Reading the interface between an antibody Fv and an Acinetobacter ABM domain

The target is an ABM domain-containing protein from Acinetobacter. Its site is mostly helical, with neighbouring strands and loops completing the surface.

Target sequence: MVKLSGQLICESEQELNIVIKCLPEHIKLTRQEQGCVSFEVKQSQNPLIWDVHEVFENRQSFENHQRRISGSVWGIKTQHIQRLYEITLD

Starting Fv: VH: QVQLVQSGAEVKKPGASVKVSCKASGYRSNYGPINWMRQAPGQGLEWMGWINIFFGITTYADKFQGRVTFTLDTSISTAYMELSRLRSDDTAVYYCARPYGSPDDDNLDIIWGQGTLVTVSS VL: DVVMTQSPLSLPVTLGQPASISCRSSQSYVHSDGYTLLHWYLQKPGQSPQLLIYEVSNRASGVPDRFSGSGSGTDFTLKISRVEAEDVGVYYCMQRVGNKTTFGQGTKLEIK

All structures and binding changes here are computational predictions, not laboratory observations. Binder residues carry a VH or VL prefix, and unprefixed residues are the target's. Numbering is sequential along each chain, not by an antibody scheme. Each variant is built on and compared with the reference, the best design so far.

1. Do VH F55→E and VL G98→V together leave binding intact? Result: No, predicted binding is severely impaired. In the reference, VH F55 in CDR-H2 nestles among L4, F62, Q66, Y85 and I87, while VL G98 in CDR-L3 grazes G71. The variant cannot be placed reliably on the target. A charge in that largely hydrophobic patch is a plausible cause, but neither mutation is tested alone.

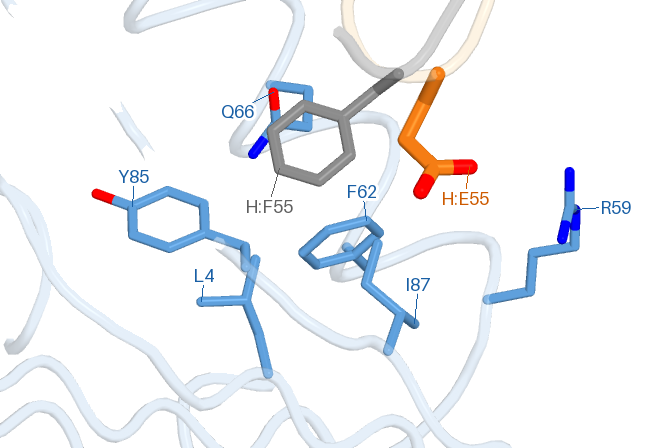
VH F55→E, with the old side chain gray, the new one orange, and target L4, R59, F62, Q66, Y85 and I87 blue. Only one of the repeated predictions is pictured each time, with dashes for its possible hydrogen bonds; a bond that most other predictions lack is treated as absent in the text.

2. Does VH L108→Y reduce affinity? Result: No, it raises predicted affinity, and this variant becomes the reference. The CDR-H3 leucine has no lasting contact, whereas tyrosine just reaches I76, which VL R96 stops touching. The larger ring may fill space better, though so light a contact explains little.

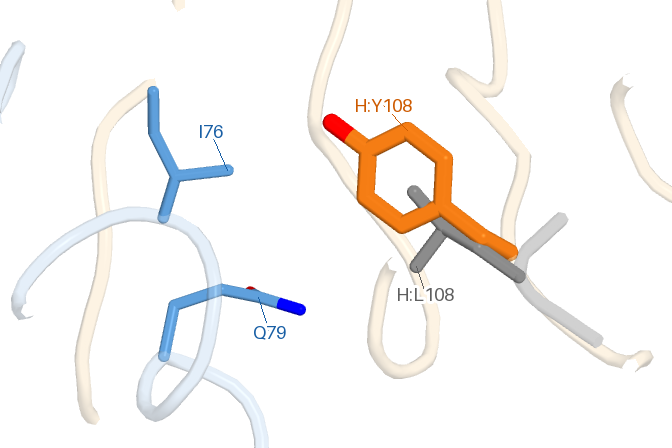
VH L108→Y beside target I76 and Q79.

3. If we introduce VL R96→I, should the binder improve? Result: No, expect no meaningful change. This CDR-L3 arginine rests against G71, and isoleucine finds no stable partner. That contact seems to be worth little in this reference.

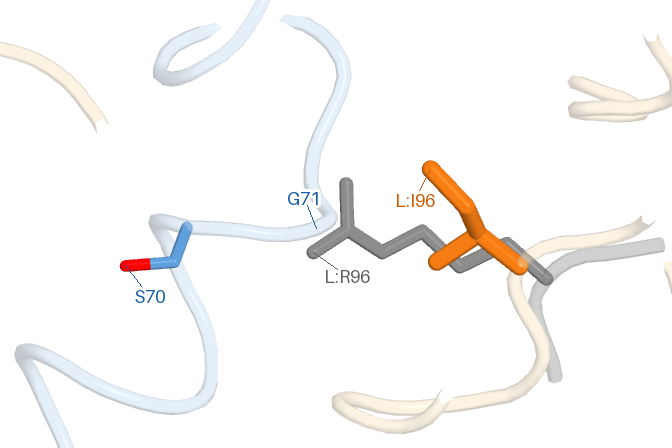
VL R96→I with target S70 and G71.

4. Does VH S29→Y leave binding intact? Result: Yes, modelled binding is essentially untouched. In CDR-H1, serine touches H80 and hydrogen-bonds to the Q79 backbone. Tyrosine lies against both but loses the bond, while the VH N30 backbone gains one to Q82. The exchanges may cancel.

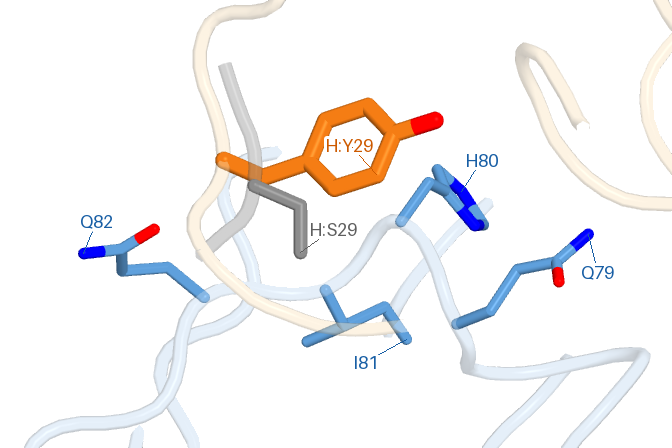
VH S29→Y alongside target Q79, H80, I81 and Q82.

5. Does VH Y31→I reduce affinity? Result: Yes, predicted affinity falls. The CDR-H1 tyrosine hydrogen-bonds to Q66 and leans on R83. Isoleucine, shorter and without a hydroxyl, does neither. VH F55 also shifts from L4 and F62 toward I69, S70 and G75, and VH S29 leaves H80, suggesting that the tyrosine helps seat both loops.

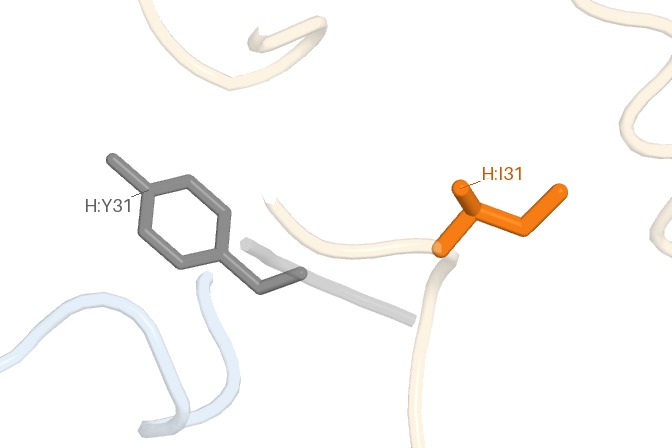
VH Y31→I, with the old binder overlaid on the new pose and no target residue near enough to draw.

6. Should we expect VH I57→L to improve the binder? Result: No, expect about the same binding. Isoleucine in CDR-H2 contacts E63, Q66 and R67, and leucine keeps only E63 and Q66. VH T59 gains a hydrogen bond to R67, perhaps compensating, while VL H31 settles against G71 and S72 and VL R96 leaves G71.

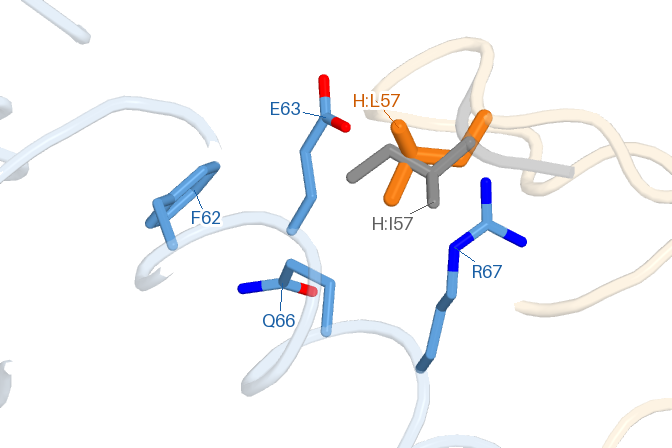
VH I57→L with target F62, E63, Q66 and R67.

7. Does VL R96→N leave binding intact? Result: Yes, predicted binding hardly moves. Arginine's contact with G71 gives way to a faint one between asparagine and I76. With both a polar and a hydrophobic replacement tolerated, this reference appears not to need the charge.

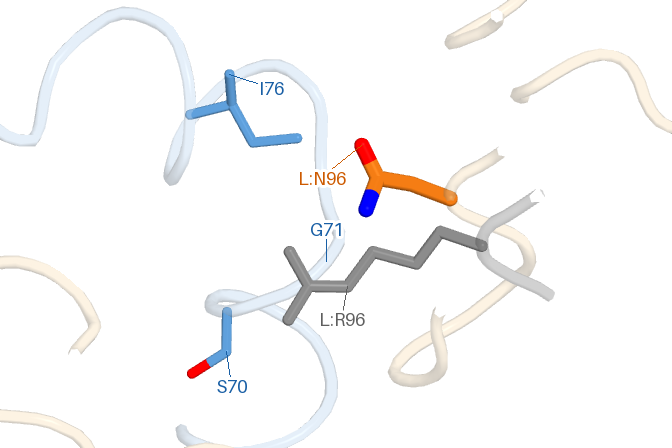
VL R96→N near target S70, G71 and I76.

8. Do VH G32→S and VH W50→H reduce affinity? Result: No, computed affinity stays about level. Where glycine only skims Q79, the CDR-H1 serine rests against it and forms a backbone-to-backbone hydrogen bond. In CDR-H2, the smaller histidine loses most of tryptophan's contact with S70, and elsewhere VH Y31 reaches I69. A gain may offset a loss, but the pair cannot be separated.

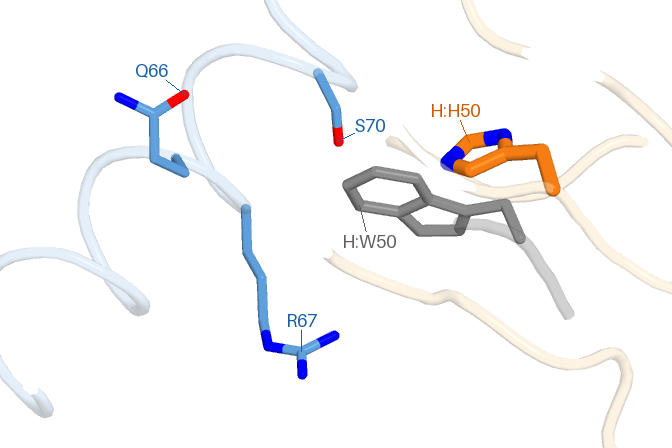
VH W50→H with target Q66, R67 and S70.

9. If we introduce VH T58→I, should binding improve? Result: No, expect a decline. This CDR-H2 threonine hydrogen-bonds to R67 through its backbone, whereas isoleucine only brushes R67. Contacts of VH S29 with H80, VH Y31 with R83 and VH F54 with Y85 disappear, as VH F54 meets Q79 and VH F55 meets I69 and S70. The bulkier side chain probably acts indirectly, changing how the loop sits.

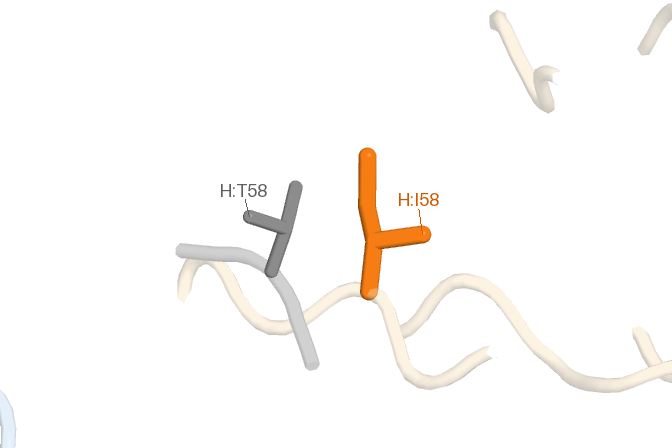
VH T58→I, with no target residue close enough to show.

10. Does VH P33→N leave binding intact? Result: Yes, it is predicted to be essentially unchanged. The CDR-H1 proline has no persistent contact in this reference. Asparagine hydrogen-bonds to the S70 backbone, and VL N99 meets R67. A new hydrogen bond may merely repay the cost of shedding water.

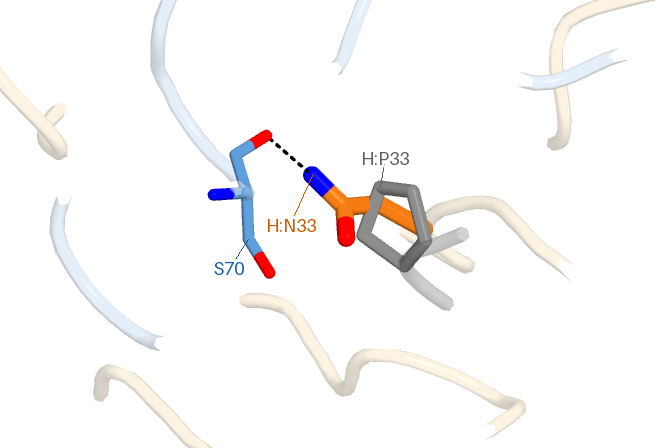
VH P33→N next to target S70.

11. Does VH I57→E reduce affinity? Result: Yes, modelled affinity drops. Glutamate keeps the Q66 contact and forms a salt bridge with R67, but gives up isoleucine's packing against E63 and R67. Since leucine is tolerated, the likely problem is replacing a nonpolar side chain with an acid beside the acidic E63.

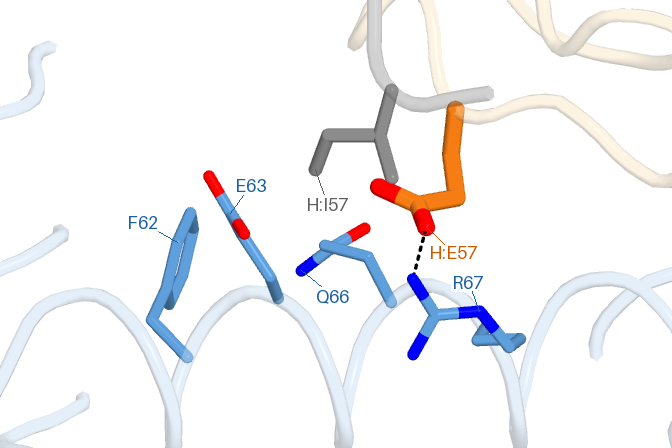
VH I57→E with target F62, E63, Q66 and R67.

12. Should we expect VL N99→D to improve the binder? Result: Yes, improvement is expected, and this variant becomes the reference. The CDR-L3 asparagine has no regular partner, while aspartate lies against R67, whose positive charge plausibly suits it. VH T59 also hydrogen-bonds to R67, VL Y35 reaches I76, and VL L37 replaces VL R96 against G71.

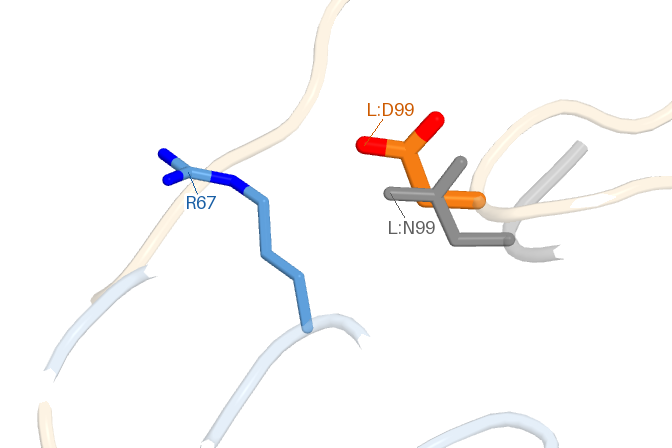
VL N99→D beside target R67.

13. Does VH P103→L leave binding intact? Result: No, it impairs predicted binding. Both residues contact I76 and K77 from CDR-H3, but with leucine VH S102 loses its hydrogen bond to the K77 backbone and VL Y35 leaves I76. Proline's rigid ring may hold the loop in a shape that serves its neighbours.

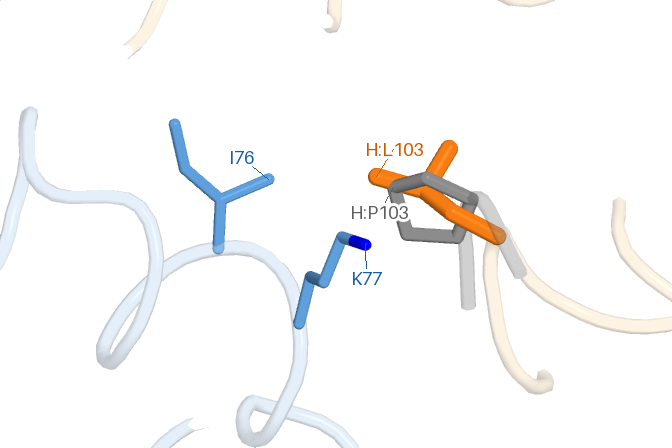
VH P103→L with target I76 and K77.

14. Does VL R96→I reduce the affinity of the current reference? Result: Yes, this time predicted affinity falls. Arginine now touches and hydrogen-bonds to S70, whereas isoleucine contacts G71. The VH T59, VL Y35 and VL L37 contacts gained in variant 12 vanish, although VH P33 meets Q79, VL H31 meets V73 and VL S32 bonds to E25. The contrast with variant 3 suggests that arginine acquires a role once VL D99 is present.

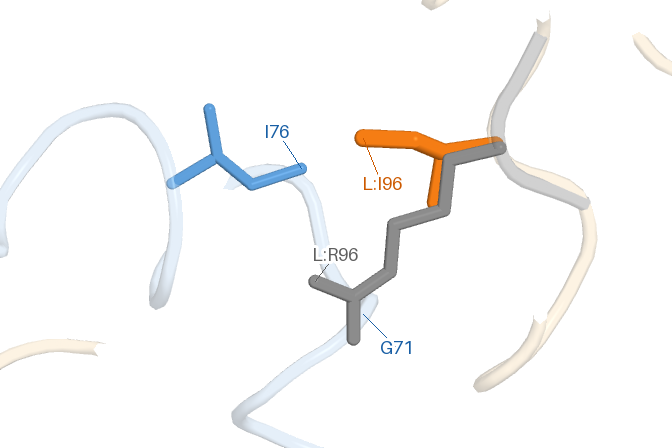
VL R96→I near target G71 and I76, with the old binder overlaid on the new pose.

15. If we introduce VH P33→N with VL Y35→Q, should the binder improve? Result: Yes, expect improvement, and both mutations enter the reference. VH residue 33 trades a glancing contact with Q79 for one with S70. In CDR-L1, tyrosine covers V73 and I76, while glutamine stays on V73 and hydrogen-bonds to its backbone. VH Y108 settles against I76, VH D104 reaches I18 and VL S32 bonds to R68, as VH W50 leaves S70 and VH P99 leaves Q79. VH P33→N alone is neutral in variant 10, but on an earlier reference, so the credit stays with the pair.

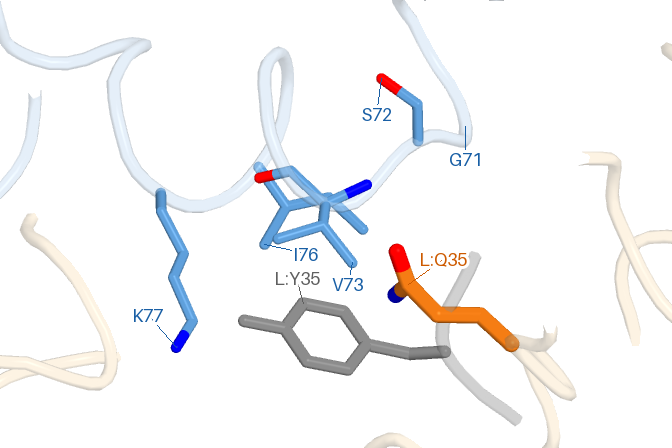
VL Y35→Q with target G71, S72, V73, I76 and K77.

16. Does VH D105→F leave binding intact? Result: Yes, computed binding is much the same, so the reference stands. The CDR-H3 aspartate grazes Q14, I18 and H80, while phenylalanine makes fuller contact with these and with E15. The added packing brings no evident gain, perhaps because the patch is largely polar.

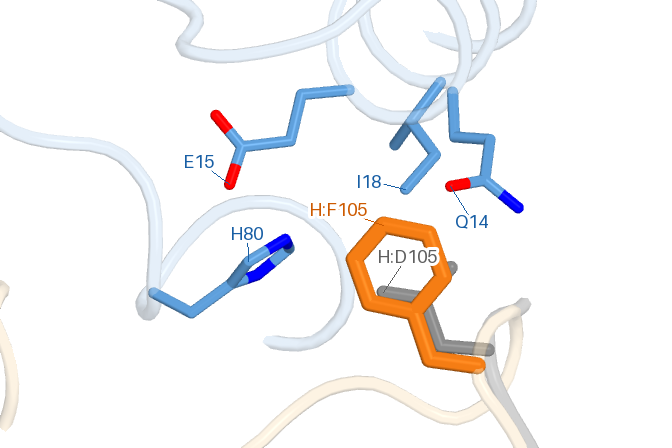
VH D105→F among target Q14, E15, I18 and H80.

The best design overall is variant 15, which carries VH P33→N, VH L108→Y, VL Y35→Q and VL N99→D. It is predicted to bind far better than the start, with a confidently modelled interface.

Final Fv: VH: QVQLVQSGAEVKKPGASVKVSCKASGYRSNYGNINWMRQAPGQGLEWMGWINIFFGITTYADKFQGRVTFTLDTSISTAYMELSRLRSDDTAVYYCARPYGSPDDDNYDIIWGQGTLVTVSS VL: DVVMTQSPLSLPVTLGQPASISCRSSQSYVHSDGQTLLHWYLQKPGQSPQLLIYEVSNRASGVPDRFSGSGSGTDFTLKISRVEAEDVGVYYCMQRVGDKTTFGQGTKLEIK

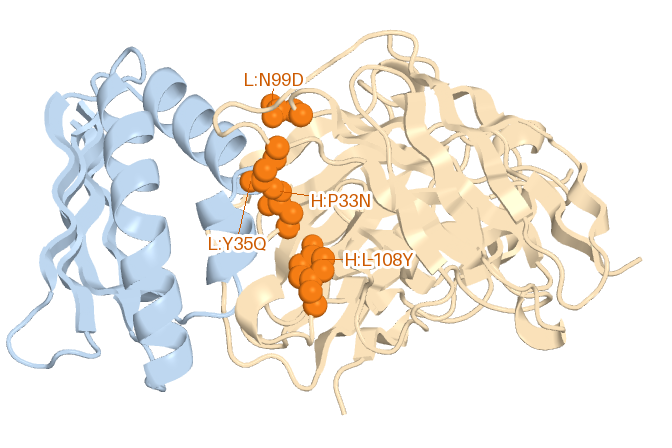
The final complex, with the target pale blue, the binder pale orange and side chains that differ from the start as orange spheres.

What does this target want from a binder? The predictions favor a hydrophobic and aromatic core: VH F55 against L4, F62 and I87, VH Y31 spanning Q66 and R83, and isoleucine or leucine at VH 57. Around R67 they favor polar partners, with VL D99 forming a salt bridge in the final model and VH T58, VH T59 and VL R96 supplying hydrogen bonds. At I76 they favor the rings of VH P103 and VH Y108, and at the V73 backbone VL Q35, in combination with VH N33.

They disfavor an acid at VH 57, and probably at VH 55, as well as aliphatic replacements for VH Y31, VH T58, VH P103 or, once VL D99 is present, VL R96. Extra aromatic bulk at VH 29 or VH 105 is tolerated but brings no predicted benefit.